# Residue replacements in a minibinder against a ChaN domain protein

The target is a haem-binding uptake Tiki superfamily ChaN domain-containing protein from Acidobacteriota.

Target sequence: MRKLAIVLILFISSFNYAQMSEENYKIFDSTGNPQTLDKVIEKIQSVDVVFLGEQHDDAVAHYLQEKIFRLAFEKYGSQRQLVLSMEMFERDVQVILDEYLIGLITEGRFLSDARPWGNYKTDYRPLVEFAKTNKIPVIASNAPRRYVNMVSRQGRDVLTKLSEQAKKWIAPLPYQPPSQAYAEKFLSLMGKSHPSENESVKAGMKRMLDAQTLWDATMAFSIAEVLKQAKTSKQEKKPLVIHLNGSFHSENGLGIPEHLTKYFSDAKYLVVTFRKEEDFNNFDKEKHENLGDFVILTNSKASRKE

Starting binder: MVSERLKRYPNTGEREILAFVASQAADEDEIDRIFDRVKTPEDLVEYAEENPDIVRAFLNGDISAETIARRLEE

Predicted structure:
Amino acid sequence: MRKLAIVLILFISSFNYAQMSEENYKIFDSTGNPQTLDKVIEKIQSVDVVFLGEQHDDAVAHYLQEKIFRLAFEKYGSQRQLVLSMEMFERDVQVILDEYLIGLITEGRFLSDARPWGNYKTDYRPLVEFAKTNKIPVIASNAPRRYVNMVSRQGRDVLTKLSEQAKKWIAPLPYQPPSQAYAEKFLSLMGKSHPSENESVKAGMKRMLDAQTLWDATMAFSIAEVLKQAKTSKQEKKPLVIHLNGSFHSENGLGIPEHLTKYFSDAKYLVVTFRKEEDFNNFDKEKHENLGDFVILTNSKASRKE
Amino acid sequence: MVSERLKRYPNTGEREILAFVASQAADEDEIDRIFDRVKTPEDLVEYAEENPDIVRAFLNGDISAETIARRLEE
Repeated sequence: MRKLAIVLILFISSFNYAQMSEENYKIFDSTGNPQTLDKVIEKIQSVDVVFLGEQHDDAVAHYLQEKIFRLAFEKYGSQRQLVLSMEMFERDVQVILDEYLIGLITEGRFLSDARPWGNYKTDYRPLVEFAKTNKIPVIASNAPRRYVNMVSRQGRDVLTKLSEQAKKWIAPLPYQPPSQAYAEKFLSLMGKSHPSENESVKAGMKRMLDAQTLWDATMAFSIAEVLKQAKTSKQEKKPLVIHLNGSFHSENGLGIPEHLTKYFSDAKYLVVTFRKEEDFNNFDKEKHENLGDFVILTNSKASRKE
Repeated sequence: MVSERLKRYPNTGEREILAFVASQAADEDEIDRIFDRVKTPEDLVEYAEENPDIVRAFLNGDISAETIARRLEE
């Protein structure tokens, strides 16, 4: 009875994992033609950077990010130097992350000092542990939120007041403004009503837009540094950067990809955009067209389950 | 309760941002403080300026409208 109950509990857990796998997503190209995961992995071969753009509470996206990362390493790791790059860690904690990755400090000390996101253990730990085991570099790519807060409150020019050390933790100043397309997308989401005539509100929207752009520019610069270092040192294995980010920062090829080409003009990249949908089986041109080179619709009902 | 407070913000974008912010609150006291703080469109802009990570999460669609509606009905 007890052994049978234990076996039944393990079987139920394994069944739920299988349901989260292949039944809970559909892959499309940029215009809605069905695609396979094998095709995604094939396309990774031809690029320097893969953007895996998630909604952060999407459990199916996290499952697929781990699967894509493992498959890319298994298939290309002998020919390419894989690098895991993450929005979820800020550049000023890179030293702590590196100390953990080489076994100098415990995971408990790493998590205490590196400001991990609340979902780290569930959603990102599997990828970081795989990277650690296989000696894959992990990049804390993002701008510290305290400096992004400075821009949001005071405007982008305030960053010139930072120390030289603090400036190393963000994109080189001045960082590029957002593209018109990125700005229009931002304003569309933030102001779904008639435009305000209030100059204070307009100025605030510009500061918030410039704050989001600091994150984009900084992540792009972090990725570009990896590519530049490998090129300058004539590294035998060409880098293959797998970047995890919130989909707003890479979807439509906007945000991070735009800044990347300004910091490393020869960079080739692939945009994979995950999108939670109640009806994840059917591509909707109005919603989904051109969100990425691949658009992966995920079962929103699966995201609510552990 | 939160849904009733949101009705004073007829702008859909403002309503969605406030619903998202309320969904991040740890308890009803924090919800009350947010709505006591944010009374005008200008107050909402100021709040968003102070909280760029919340704006990032909103832009990213990290919490669905369905999730917000369900929590509001509880």

All structures and outcomes described here are computational predictions, untested by experiment.

## Proline 52 to serine and glutamate 66 to asparagine

This mutant is predicted to be deleterious relative to the starting binder, which remains the baseline. Binder Pro52 rests against target Val148, Asn149, Ser152 and Trp215, whereas Glu66 has no stable partner. The mutant cannot be placed reliably; losing the nonpolar ring is a plausible cause, though not tested alone.

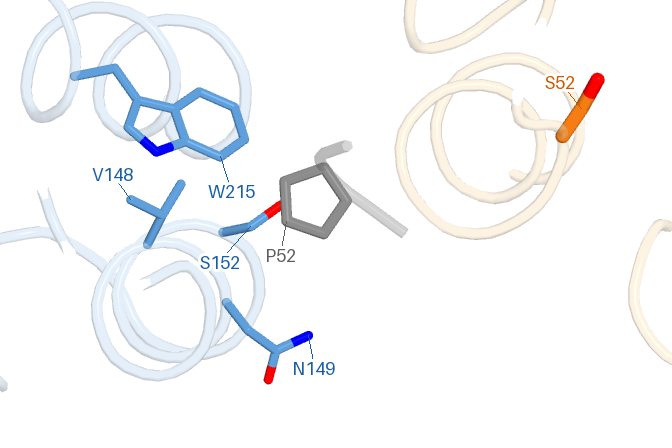
Proline 52 (gray) to serine (orange), overlaid on the baseline pose, with target Val148, Asn149, Ser152 and Trp215 (blue). These views use one predicted model apiece and draw its polar contacts as dashes; only those that persist from model to model count as bonds in the text.

## Glutamate 42 to isoleucine

Isoleucine here is also predicted to be deleterious. Binder Glu42 only grazes target Asn198, so the contacts do not explain why the binding mode becomes uncertain.

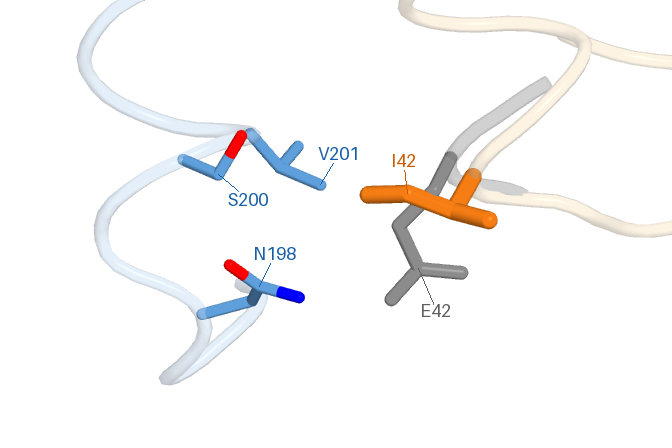
Glutamate 42 to isoleucine, overlaid near target Asn198, Ser200 and Val201.

## Glutamate 50 to glycine and aspartate 53 to glycine

The predicted effect of these glycines is deleterious. The backbone of binder Glu50 hydrogen-bonds to target Asn149, and binder Asp53 brushes target Arg145 and Trp215. No dependable complex emerges, perhaps because glycine loosens the helices.

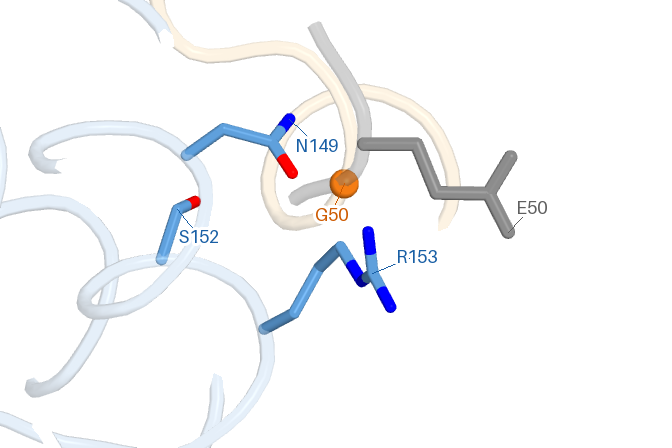
Glutamate 50 to glycine, with target Asn149, Ser152 and Arg153.

## Alanine 48 to lysine and aspartate 62 to proline

Together, these replacements are predicted to be deleterious, leaving the binder's position unresolved. Lysine introduces charge near nonpolar target Met208, while proline may disrupt the hydrogen bond from binder Asp62 to the backbone of target His56. Either could be responsible.

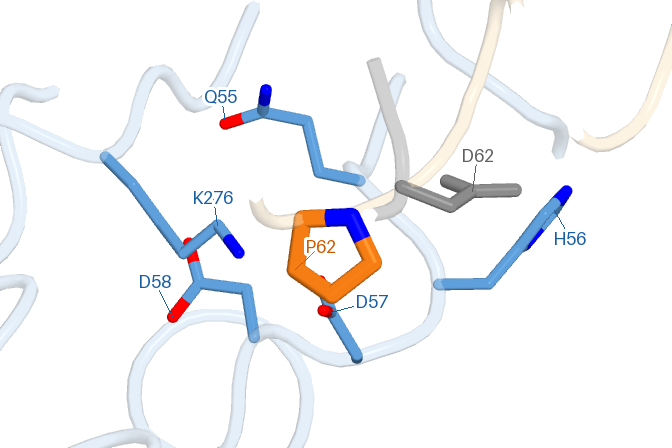
Aspartate 62 to proline, overlaid near target Gln55, His56, Asp57 and Lys276.

## Glutamate 42 to proline and glutamate 50 to arginine

Again the prediction is deleterious, with no convincing bound arrangement. Proline may distort the binder's fourth helix, and arginine reverses a charge near target Arg153, but their effects cannot be separated.

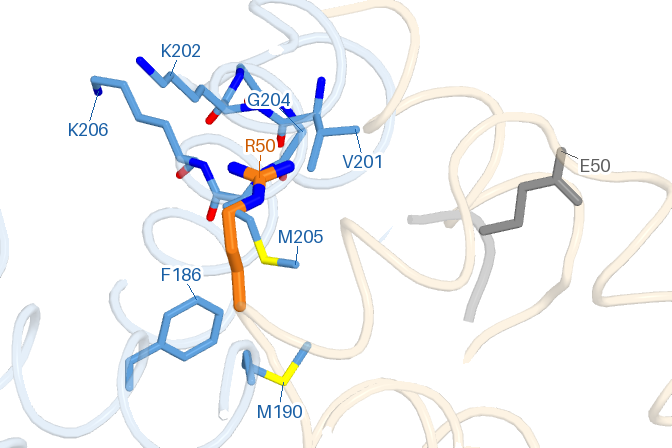
Glutamate 50 to arginine, overlaid on the baseline pose, with target Phe186, Met190 and Val201 to Lys206.

## Arginine 56 to glutamate and isoleucine 63 to glutamine

This pair is predicted to be beneficial and becomes the baseline. Binder Arg56 forms a salt bridge with target Glu87 but lies near the like-charged target Arg145. Glutamate instead hydrogen-bonds to target His56 and His249, despite its own proximity to Glu87. In the following loop, binder Gln63 gains a hydrogen bond to target Asp57, and binder Asn60 takes over from Asp62 in bonding to the target His56 backbone. Better polar pairing at either site may contribute.

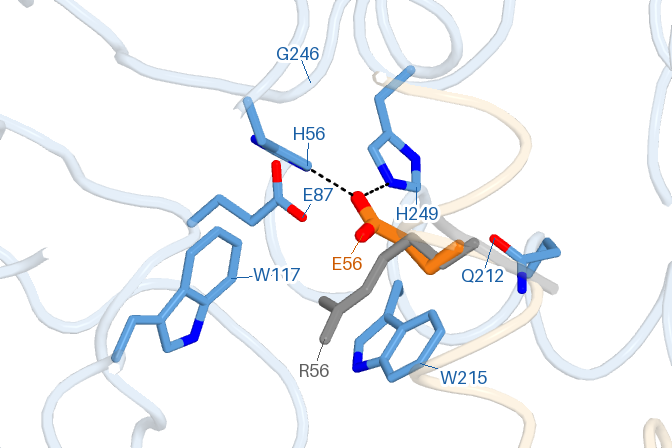
Arginine 56 to glutamate, with target His56, Glu87, Trp215 and His249.

## Glutamate 49 to valine and glutamate 74 to tryptophan

A beneficial effect is predicted, and both replacements are carried forward. Binder Val49 gives up a salt bridge with target Arg207 but keeps the backbone hydrogen bond to Ser152 and the packing against Gly204 and Met208, a surface that plausibly suits a nonpolar side chain. Binder residue 74 makes no lasting contact in either form, although a contribution cannot be excluded.

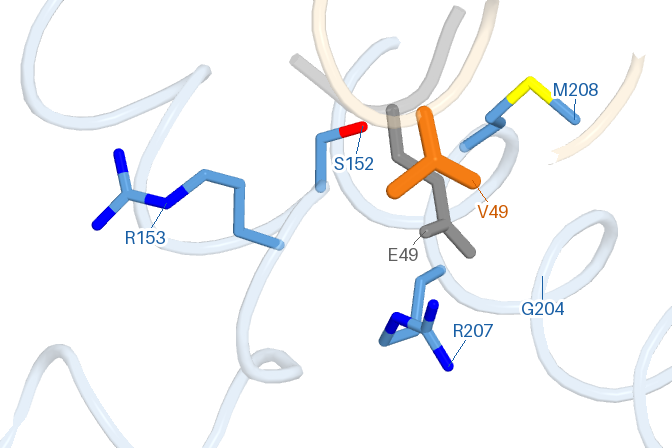
Glutamate 49 to valine, with target Ser152, Gly204, Arg207 and Met208.

## Leucine 44 to isoleucine and valine 45 to lysine

This mutant is predicted to be strongly deleterious and has no reliable placement. In the baseline, both binder residues touch target His194, and Val45 also meets target Val201 and Gly204. Charge probably fits this patch poorly, though isoleucine's branching may also disturb the helix.

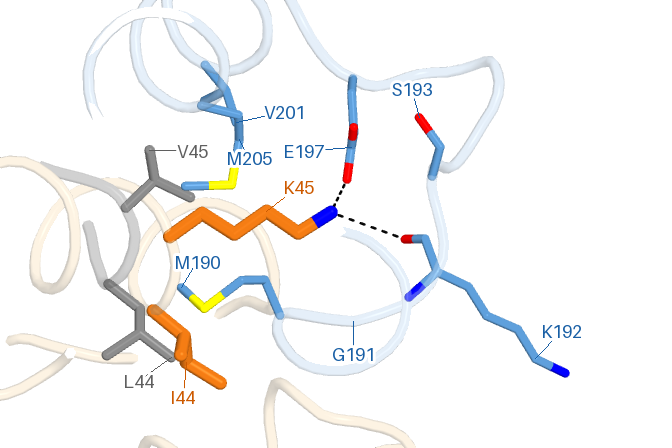
Leucine 44 to isoleucine and valine 45 to lysine, with target Met190, Ser193, Glu197, Val201 and Met205.

## Alanine 48 to leucine

Leucine is predicted to be beneficial and joins the baseline. Both side chains lie against target Met208, so the gain probably reflects fuller hydrophobic packing against the same partner.

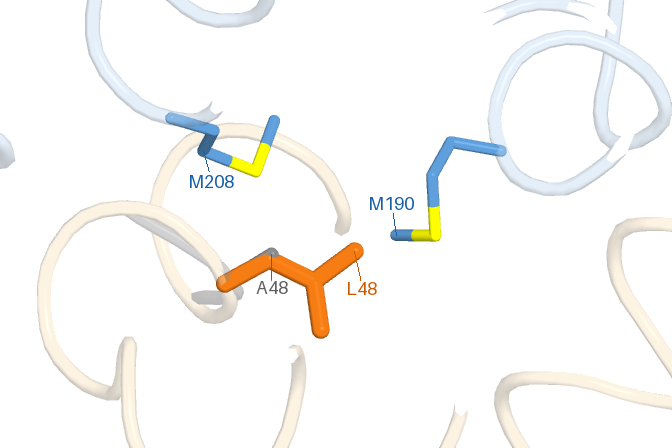
Alanine 48 to leucine, with target Met190 and Met208.

## Proline 52 to leucine and valine 55 to histidine

The combination is predicted to be deleterious. Binder Leu52 keeps proline's partners, but His55 retains only target Phe186, losing Met190. The binder shifts and, despite some new contacts, loses hydrogen bonds from Glu50 to target Asn149 and from Glu56 to target His56. The larger side chains may prevent the fifth helix from seating as before.

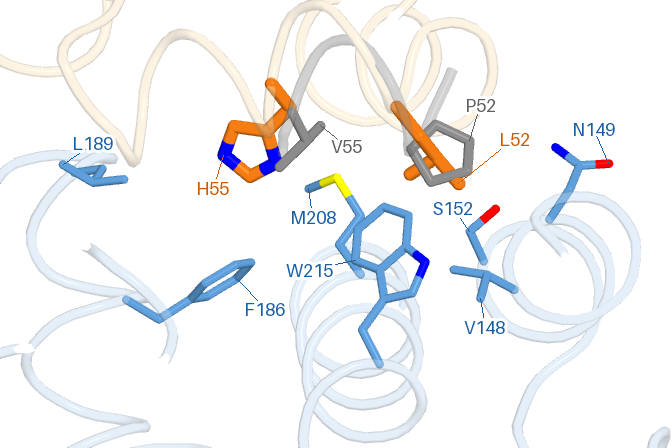
Proline 52 to leucine and valine 55 to histidine, with target Val148, Asn149, Ser152 and Phe186.

## Glutamate 56 to tyrosine

For tyrosine, the prediction is deleterious. It hydrogen-bonds to target Glu87 and packs against Trp215 and His249, but forfeits glutamate's bonds to target His56 and His249. A salt bridge between binder Arg71 and target Asp57 also disappears. The histidine bonds appear to matter more than relieving repulsion with Glu87.

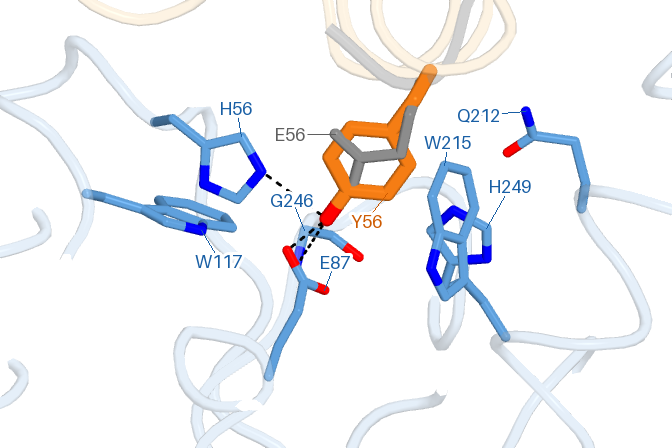
Glutamate 56 to tyrosine, with target His56, Glu87, Trp215 and His249.

## Valine 55 to leucine and asparagine 60 to lysine

A strongly deleterious effect is predicted, with no well-defined complex. Binder Asn60 normally hydrogen-bonds to the target backbone at His56, Ser247 and Phe248, a close fit that lysine is unlikely to reproduce. Leucine may also crowd target Phe186 and Met190, where valine sits.

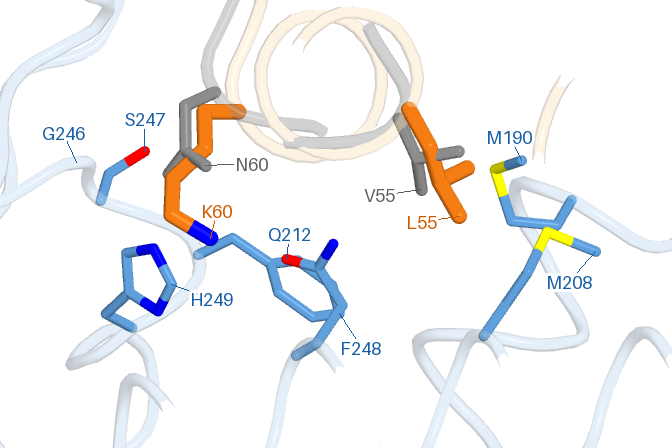
Valine 55 to leucine and asparagine 60 to lysine, overlaid near target Met190, Ser247 and Phe248.

## Glutamate 42 to valine and leucine 59 to phenylalanine

These replacements are predicted to be deleterious. Binder Val42 still touches target Val201 but lacks the hydrogen bond that glutamate now makes to Asn198. Binder Phe59 occupies leucine's pocket, formed by target Phe186, Leu189, Met190, Gln212 and Phe248. However, binder Val55 and Phe58 lose contact with Met190, possibly displaced by the bulkier ring.

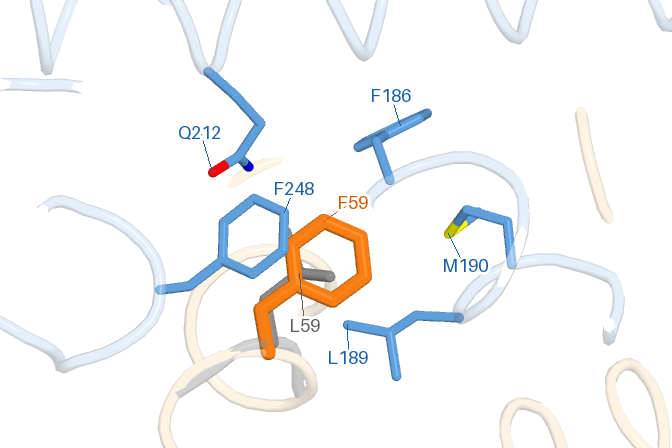
Leucine 59 to phenylalanine, with target Phe186, Leu189, Met190, Gln212 and Phe248.

## Threonine 12 to isoleucine and glycine 61 to asparagine

The mutant is predicted to be beneficial, and both replacements are kept. Binder Asn61 trades glycine's backbone hydrogen bond to target Gln55 for contact with Asp57. Binder Asp62 gains a salt bridge with target Lys276 and binder Glu66 reaches target Glu278, while binder Arg71 loses its bridge to target Asp57. Loop adjustment may explain the gain, although binder residue 12, without persistent contacts before or after, could act indirectly.

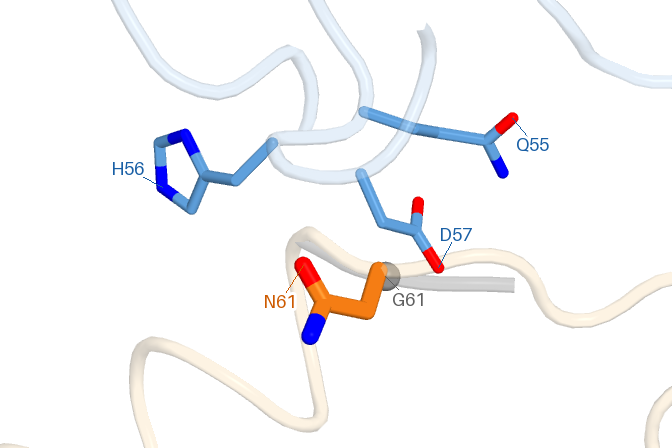
Glycine 61 to asparagine, with target Gln55, His56 and Asp57.

## The resulting design and the target's preferences

This last mutant is the best overall, with a confidently modelled interface that is predicted to be far better than the starting one.

Final binder: MVSERLKRYPNIGEREILAFVASQAADEDEIDRIFDRVKTPEDLVEYLVENPDIVEAFLNNDQSAETIARRLEW

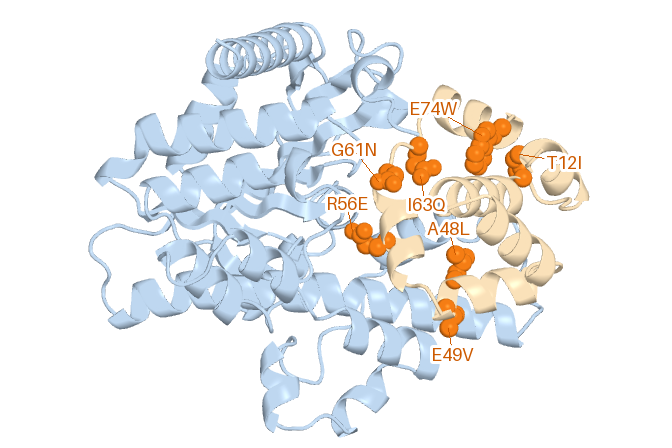
The final complex, with the target pale blue, the binder pale orange and side chains that differ from the start as orange spheres.

The predictions favor an interface carried by the binder's fourth and fifth helices and the following loop. Nonpolar binder residues Val45, Leu48 and Val49 cover target Val201, Gly204 and Met208. Compact binder Pro52 sits against target Val148 and Trp215, while binder Val55, Phe58 and Leu59 cover the hydrophobic surface around target Phe186 and Met190. Added bulk helps at binder position 48, the only gain isolated by a single replacement.

Around this core, the predictions favor hydrogen-bonding side chains on the binder: Glu56 for target His56 and His249, Asn60 for the target backbone at Ser247 and Phe248, Glu42 for target Asn198, and a polar loop facing target Asp57 and Lys276. They disfavor isoleucine at binder position 42 and tyrosine at 56. More tentatively, because the evidence comes from paired replacements, they argue against lysine at 45, 48 or 60, larger residues at 52, 55 or 59, and new glycines or prolines along the binding face.